The target was a DUF3617 family protein from Pseudocitrobacter faecalis.

Target sequence: MKRVKLAAIFAFTLAGSHSAMALDIQPGEWVRESTGKTTHVCYTEKMVAHLKKISPGNETTKEGCTNKYTKNTDTLLVNETICYKQDTKMHSVVEEKKISDTELRMNIKMDLESGGKKASFNTETVEKFVGKECSEASKGKAQK

Starting nanobody, numbered sequentially along the chain: EVQLVESGGGLVQAGGSLRLSCVASGIIIGSPPLAWYRQPPGNERDWVATIAPDFITYADSVKGRFTVSRDNAKNTLYLQMNSLEPEDTATYYCWDWQNQIWGQGTLVTVSS

Predicted starting complex, target first:
């Protein structure tokens, strides 16, 4: 038992390394551009490493919303959210897509039904890499 | 990360009017759907109104009296409340459907 487990642990460690696919974001300062506004954000090494811990399929529920990551590859992270709040239903899909080492795109598709009315919308945000060193201003914001 | 801050609550006489504001700060993506909710004392939060790019909807209890609007240049959601009734007494919250966050709330008290 112990000798077989020790050998399996080493083999499993190699297989575990092989299965660690996750959205590949270059750590550092990025700028987000949306609707004529820009914001600087810092993707820290800790935040980027956390992406490797996201297992597609796991669900969490908070505030009447259920969140599930449905994909996490080296180029694509997809989160699906379904909310029910009294007279409102919301279904959203958020995609974070790696275009290149210096460009990401976030797309939000949302279906909303509220007060008997329905709407769908699609919003896109472009994120561009600035540099490996985050400014002091961007370091004050946690990205999770 | 987005933060929402409501303001404009206070004490108002029945039949009066009040305008609430909800200022969003941080990263604002497009024109996310926003909502007003209210929590009467000792009760759960009740939906009041939703605004999205293509529509505005209201709870039956506030139709014709409340009007929601937004100013995207100021990242501000408004709730104009007219013909206020004592039953409108509550802490009013804005909610961001895209980021799934609440503001801290602003208290409205309507006296008889």
């Amino acid at each position: 038992m112990k000798r077989v487990k020790l050998a399996a642990i080493f083999a499993f460690t190699l297989a575990g390394s092989h299965s660690a696919m996750a959205l590949d974001i270059q750590p550092g300062e990025w700028v987000r551009e949306s609707t004529g506004k820009t914001t600087h954000v810092c993707y820290t090494e800790k935040m980027v490493a956390h992406l490797k811990k996201i297992s597609p399929g796991n669900e969490t529920t908070k505030e009447g919303c259920t969140n599930k990551y449905t994909k996490n590859t080296d180029t694509l992270l997809v989160n699906e959210t379904i909310c029910y709040k009294q007279d409102t239903k919301m279904h959203s899909v958020v995609e974070e897509k790696k275009i290149s080492d210096t460009e990401l795109r976030m797309n939000i598709k949302m279906d909303l039904e509220s007060g008997g009315k329905k709407a769908s919308f699609n919003t896109e945000t472009v994120e561009k890499f600035v540099g490996k060193e985050c400014s002091e201003a961007s370091k004050g914001k946690a990205q999770k | 990360e987005v933060q929402l801050v409501e303001s404009g609550g206070g004490l108002v006489q029945a039949g009066g009017s009040l305008r609430l504001s909800c200022v969003a700060s941080g990263i604002i993506i497009g024109s996310p759907p926003l909502a007003w909710y209210r929590q009467p004392p000792g009760n759960e939060r009740d939906w009041v109104a939703t605004i999205a790019p293509d529509f505005i909807t209201y709870a039956d209890s506030v139709k014709g009296r409340f009007t929601v609007s937004r100013d995207n240049a100021k990242n501000t959601l408004y709730l104009q409340m007219n013909s206020l009734e004592p039953e409108d007494t509550a802490t009013y919250y804005c909610w961001d459907w895209q980021n799934q966050i609440w503001g801290q709330g602003t208290l409205v008290t309507v006296s008889s």

All structures and effects on binding described here were inferred from computational predictions, and none was measured.

The first variant carried Thr50→Ser/Asp54→Ile in the binder's CDR2. Thr50 had packed against and hydrogen-bonded to target Ser114, while Asp54 only grazed target Ala119. With these substitutions, the binder was predicted to rank below its parent, the best design so far, and the starting sequence was retained. The variant could not be placed reliably on the target, and neither substitution could be singled out as the cause.

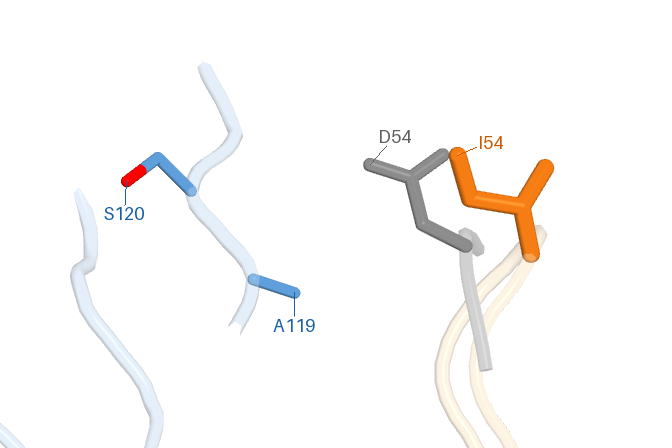
Asp54→Ile near target Ala119 and Ser120, overlaid on the parent's pose, with the old side chain gray, the new one orange and target residues blue. Here and below, any dashes link polar atoms that lie close in one sampled model; the discussion ignores those that don't recur across predictions.

Thr50→Glu next replaced the same partner of target Ser114 with a longer, charged side chain. Its predicted effect was to leave binding about as it was, and the parent was kept. Glu50 only brushed target Thr88 and Ser114, but the pose shifted and binder Pro53 met target Phe121. Either the lost hydrogen bond mattered little or the new packing made up for it.

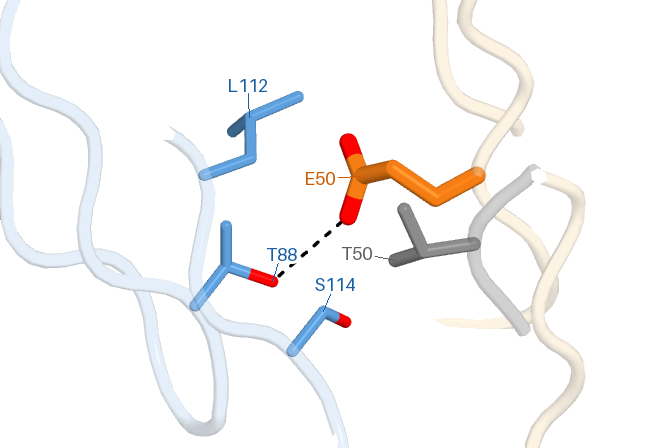
Thr50→Glu with target Thr88, Leu112 and Ser114.

Ile29→Lys/Ile56→Pro/Thr57→Ile altered both CDR1 and CDR2. Ile29 had rested on target Met106 and Thr123, the backbone of Ile56 had hydrogen-bonded to target Lys117, and Thr57 had bonded to the backbone of target Ser114. The combination weakened predicted binding and was discarded. No dependable pose emerged. Proline lacks a backbone amide hydrogen, isoleucine lacks a hydroxyl, and lysine brought charge to a largely nonpolar contact, so any of them might have contributed.

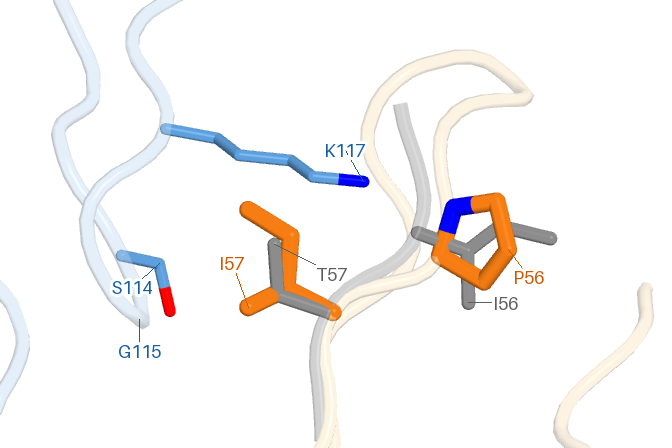
Ile56→Pro/Thr57→Ile overlaid on the parent's pose, with target Ser114, Gly115 and Lys117.

Trp97→Phe reduced the size of a CDR3 aromatic that lay against target Cys83, Lys85, Thr88, Met90 and Leu112. The model suggested that this left affinity higher than before, and the variant became the parent. Phe97 kept to Thr88, Met90 and Leu112, and in the shifted pose binder Pro53 reached target Phe121. The smaller ring may have let the binder settle more comfortably on these strands.

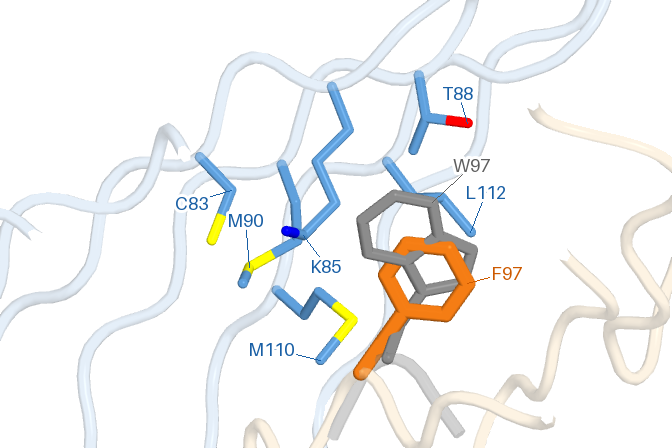
Trp97→Phe with target Cys83, Lys85, Thr88, Met90, Met110 and Leu112.

Ile29→Pro changed the CDR1 residue that packed against target Met106. The substitution was expected to make the nanobody bind worse and was not kept. The binder's position became uncertain, so contacts offered no explanation beyond suggesting that proline was poorly accommodated in this particular background.

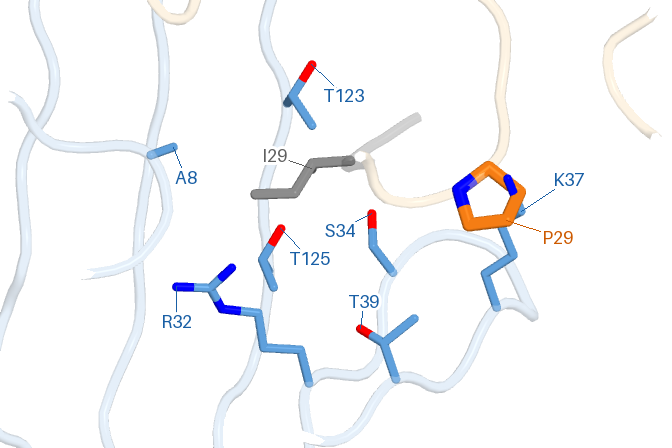
Ile29→Pro overlaid on the parent's pose, with target residues including Arg32, Thr123 and Thr125.

Phe97→Ile exchanged the CDR3 ring on target Thr88, Met90 and Leu112 for a branched aliphatic group. In predicted binding, this variant underperformed the parent, which stayed in place. No convincing complex was obtained. Since both residues are hydrophobic, the site probably depended on the breadth and flatness of the ring as well.

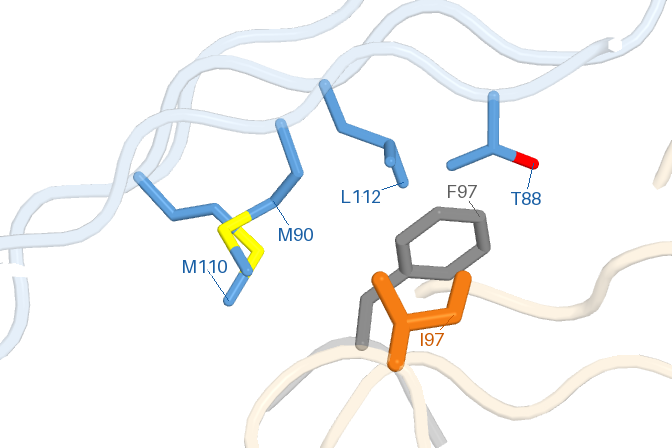
Phe97→Ile with target Thr88, Met90, Met110 and Leu112.

Ile28→Tyr/Phe97→Leu/Ile101→Met replaced the same ring along with Ile28 in CDR1 and Ile101 in CDR3, neither of which touched the target consistently. With these substitutions, the binder was predicted to rank far below the parent, and they were dropped. The pose was again unresolved. The result fitted a preference for an aromatic at position 97, although the other substitutions could have shared the blame.

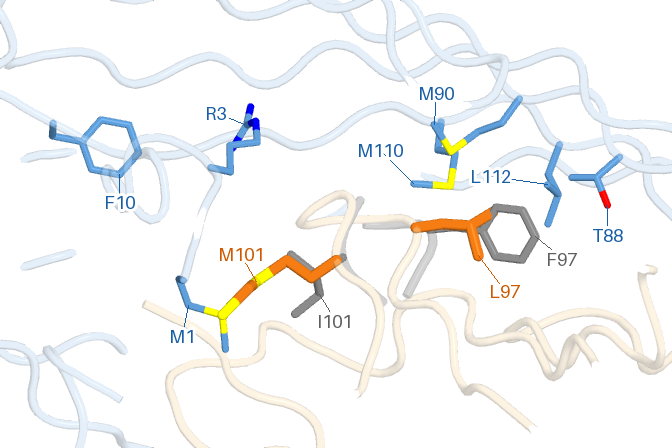
Phe97→Leu/Ile101→Met with target residues including Thr88, Met90, Met110 and Leu112.

In Ile29→Asn/Phe55→Arg/Thr57→Ser, the outgoing Ile29 had touched target Met106, Phe55 in CDR2 had covered target Leu112, Ser114 and Lys117 to Ala119, and Thr57 had made only glancing contact nearby. The computed effect was to weaken binding greatly, and the parent was unchanged. No pose could be trusted. Lost hydrophobic packing was a plausible cause, as was placing arginine beside the target's lysines, but these could not be separated.

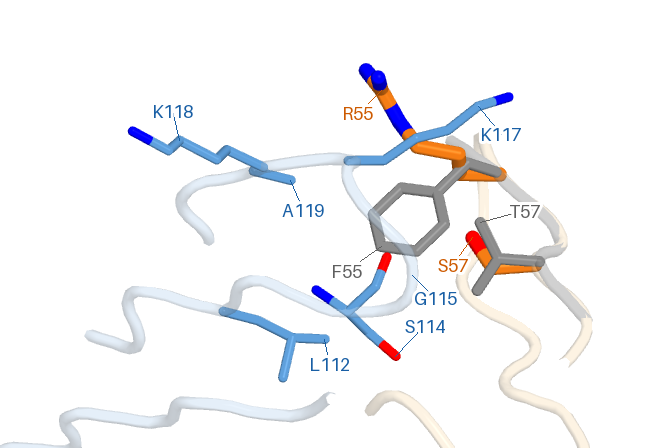
Phe55→Arg/Thr57→Ser overlaid on the parent's pose, with target Leu112, Ser114, Gly115, Lys117, Lys118 and Ala119.

Ile29→Pro/Gln100→Met paired the CDR1 proline, at the contact with target Met106, with replacement of a CDR3 glutamine that hydrogen-bonded to target Thr81. The pair improved predicted binding and was carried forward. In a shifted pose, Pro29 still met Met106, while Met100 spread across target Thr60, Cys65, Thr66 and Asn67 and formed a backbone hydrogen bond to target Lys62. Because the proline alone had been unfavorable, the gain probably rested on methionine's broad packing, alone or in concert with it.

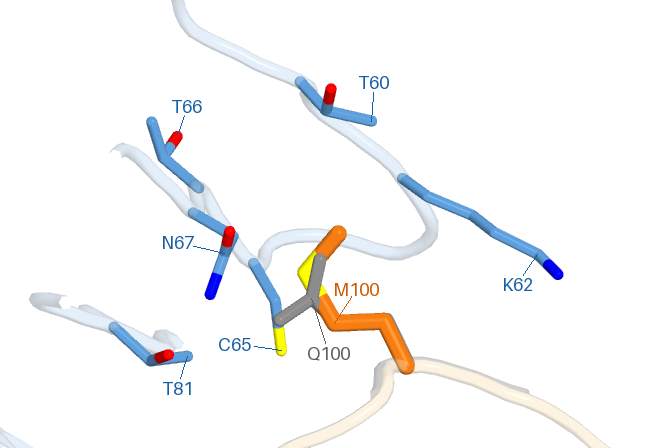
Gln100→Met with target Thr60, Lys62, Cys65, Thr66, Asn67 and Thr81, the old binder overlaid on the new pose.

Phe55→Thr/Ile101→Ser removed the CDR2 ring lying across target Leu112, Ser114 and Lys117 to Ala119, together with a CDR3 side chain that skimmed target Lys62. The model put affinity lower than before, so the parent was retained. Thr55 packed only against Ala119, whereas Ser101 remained as marginal as its predecessor. The shrunken footprint at position 55 was therefore the likelier cause.

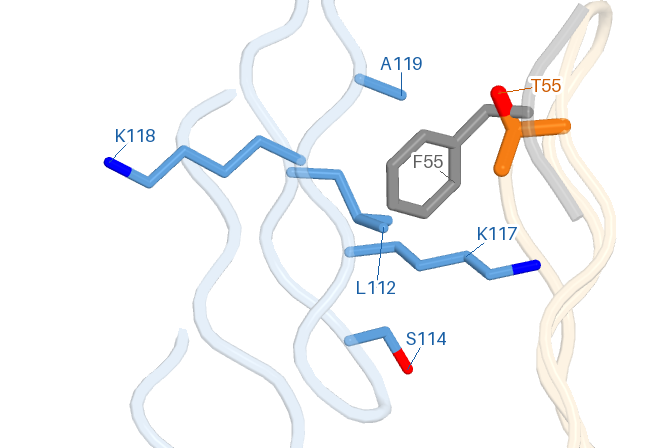
Phe55→Thr with target Leu112, Ser114, Lys117, Lys118 and Ala119.

Gly30→Phe added a side chain where CDR1 had scarcely reached target Met106 and Ile108. This was expected to make the nanobody bind better, and it was adopted. Phe30 packed against Ile108, and binder Ile27 gained contact with target Tyr43 and Gln143. The ring probably covered hydrophobic surface that glycine had left open.

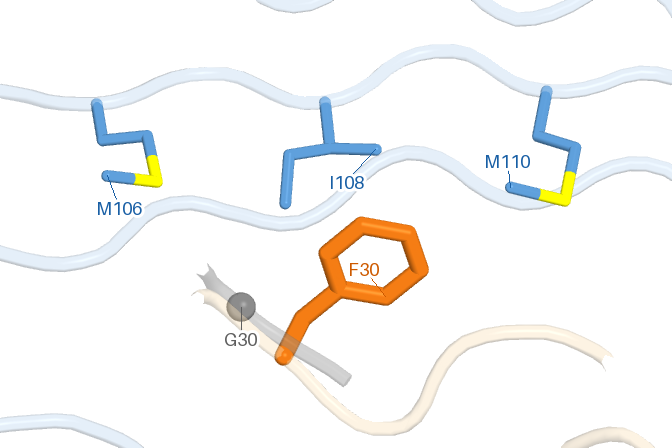
Gly30→Phe with target Met106, Ile108 and Met110.

Met100→Gln restored the original CDR3 residue in place of the methionine spanning target Thr60, Lys62 and Cys65 to Asn67. The variant's modelled binding fell short of the parent's, and methionine stayed. Gln100 kept the backbone bond to Lys62 but packed only against Cys65, and binder Ile27, Pro29 and Phe30 lost their respective contacts with target Tyr43, Met106 and Ile108. This isolated methionine's advantage over glutamine and suggested that position 100 influenced how CDR1 was seated.

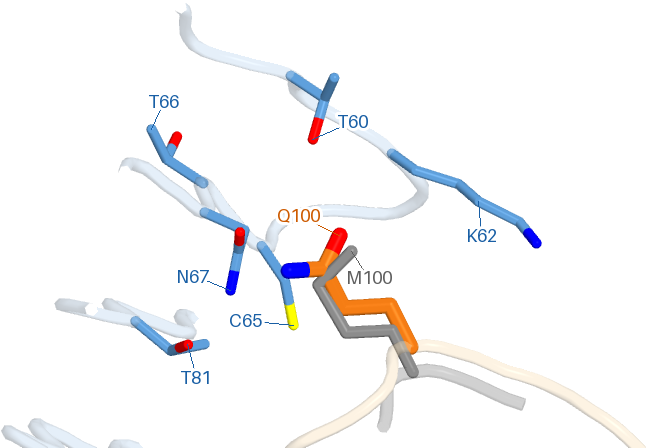
Met100→Gln with target Thr60, Lys62, Cys65, Thr66, Asn67 and Thr81.

Phe30→Ile/Pro33→Ala/Pro53→Gln returned to CDR1 and CDR2. Phe30 had lain on target Ile108, Pro33 on target Met90, Met110 and Leu112, and Pro53 on target Phe121. With these substitutions, the binder was predicted to rank above the parent, which it replaced. Ile30 moved onto target Arg32 and Met106, Ala33 made little contact, and Gln53 kept Phe121 while hydrogen-bonding to target Thr123. The pose also shifted, bringing binder Ile28 against target Ile25, Tyr43 and Met47. Either the new bond or the reseated CDR1 could have explained the gain.

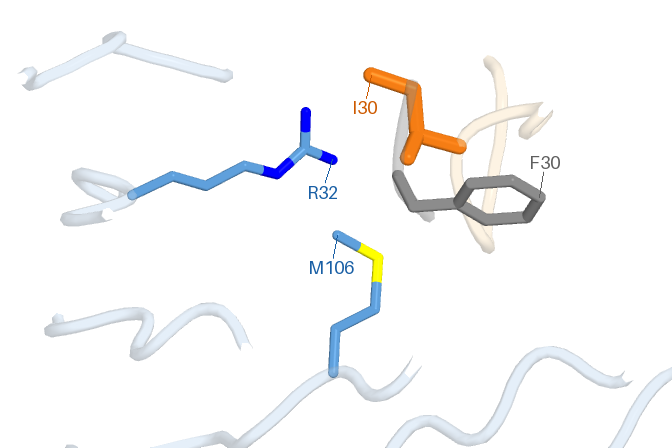
Phe30→Ile with target Arg32 and Met106, the old binder overlaid on the new pose.

Gln53→Pro reversed only the CDR2 substitution, at the contact with target Phe121 and Thr123. Its predicted effect was to weaken binding, so glutamine was kept. Pro53 still touched Phe121 but could not hydrogen-bond to Thr123. Binder Ile28 also lost target Ile25 and Met47, and binder Pro29 lost target Val94. Glutamine thus contributed in its own right, probably through a polar contact that helped hold the whole arrangement.

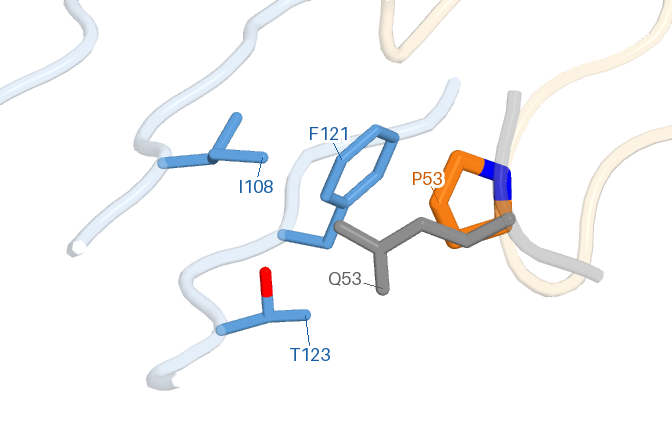
Gln53→Pro with target Ile108, Phe121 and Thr123.

Gly26→Arg/Ile30→Glu/Met100→Thr put charges into CDR1 and shortened a CDR3 side chain. Gly26 had grazed target Met47, Ile30 had packed against target Arg32 and Met106, and Met100 had covered target Thr60, Lys62 and Cys65 to Asn67. The combination improved predicted binding and became the parent. Glu30 formed a salt bridge with Arg32 while still touching Met106. Arg26 packed against target Val41 and Met47, although its charge lay close to that of Arg32, and Thr100 retained only the packing and backbone bond with Lys62. The CDR1 gains may have outweighed the smaller CDR3 footprint, but no substitution was tested alone.

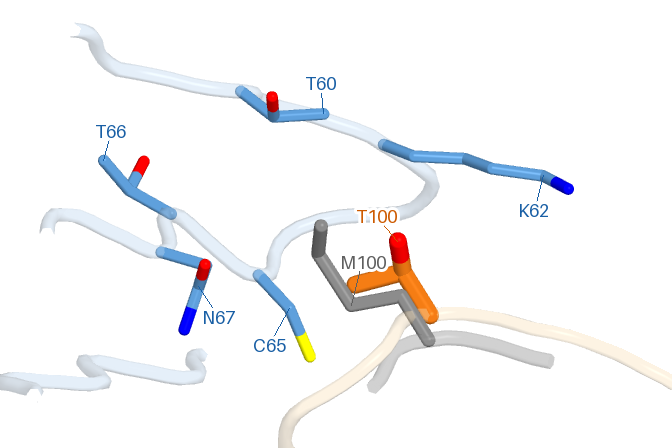
Met100→Thr with target Thr60, Lys62, Cys65, Thr66 and Asn67.

Phe97→Ile/Thr100→Asp changed CDR3 where Phe97 now rested on target Cys83, Lys85, Thr88 and Met90 and Thr100 held target Lys62. The model suggested that affinity was left far lower than before, and the variant was set aside. In a shifted pose, Ile97 touched target Thr88, Met90 and Leu112, while Asp100 met target Cys65 and formed a salt bridge with Lys85. The bond to Lys62 disappeared, as did the packing of binder Arg26. The new salt bridge apparently could not compensate for these losses and the missing ring.

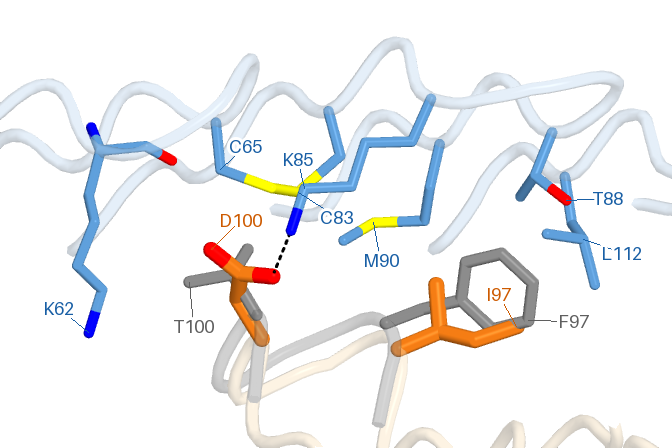
Phe97→Ile/Thr100→Asp with target residues including Lys62, Cys65, Lys85, Thr88 and Met90, the old binder overlaid on the new pose.

Ile27→Val trimmed a CDR1 residue that only brushed target Arg32 and Met47. The nanobody was expected to bind essentially no differently, and the parent was retained. Val27 made the same faint contacts, so the removed carbon had probably contributed little.

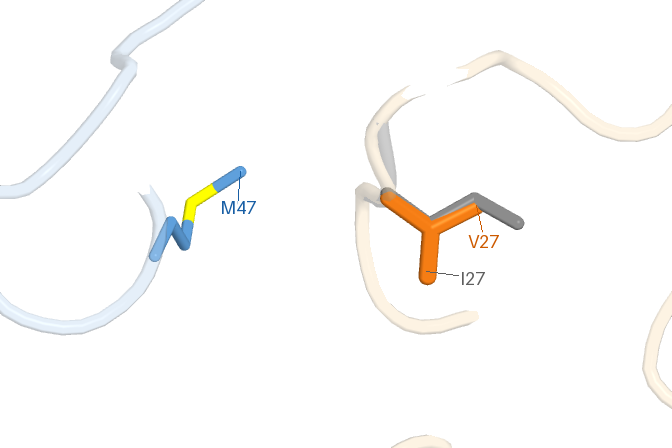
Ile27→Val with target Met47.

The best design overall differed from the start by Gly26→Arg/Ile29→Pro/Gly30→Glu/Pro33→Ala/Pro53→Gln/Trp97→Phe/Gln100→Thr. Its predicted binding ranked far above that of the starting nanobody, and its interface was modelled with confidence.

Final sequence: EVQLVESGGGLVQAGGSLRLSCVASRIIPESPALAWYRQPPGNERDWVATIAQDFITYADSVKGRFTVSRDNAKNTLYLQMNSLEPEDTATYYCWDFQNTIWGQGTLVTVSS

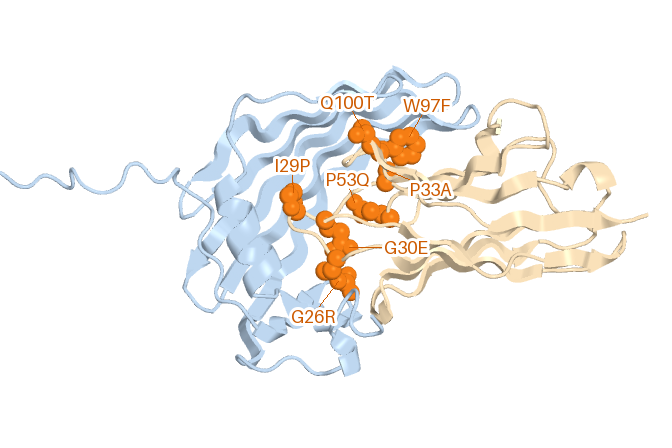
The whole final complex, with the target pale blue, the binder pale orange and side chains that differ from the start shown as orange spheres.

Taken together, the predictions favored a binder that covered the target's hydrophobic strands and anchored itself with a few polar contacts. The clearest preferences were phenylalanine at binder position 97, against target Thr88 and Met90, and glutamine at 53, reaching target Phe121 and Thr123. An aromatic at 55, across target Leu112 and Lys117 to Ala119, also appeared important, although it was never replaced alone.

In CDR1, the favored arrangement placed nonpolar Ile28 against target Ile25, Tyr43, Met47 and Leu51, and Pro29 against target Tyr69, Leu77 and Val94, though that proline had been unfavorable when introduced alone. Binder position 30 benefited from a side chain that reached the target, in the end a glutamate paired with target Arg32. At binder position 100, methionine was preferred to glutamine, and threonine served alongside the charged CDR1, both with a backbone bond to target Lys62. Positions 27 and 50 tolerated valine and glutamate, respectively. The predictions argued against aliphatic residues at 97, proline at 53 and, less certainly, small or positively charged residues at 55 and aspartate at 100.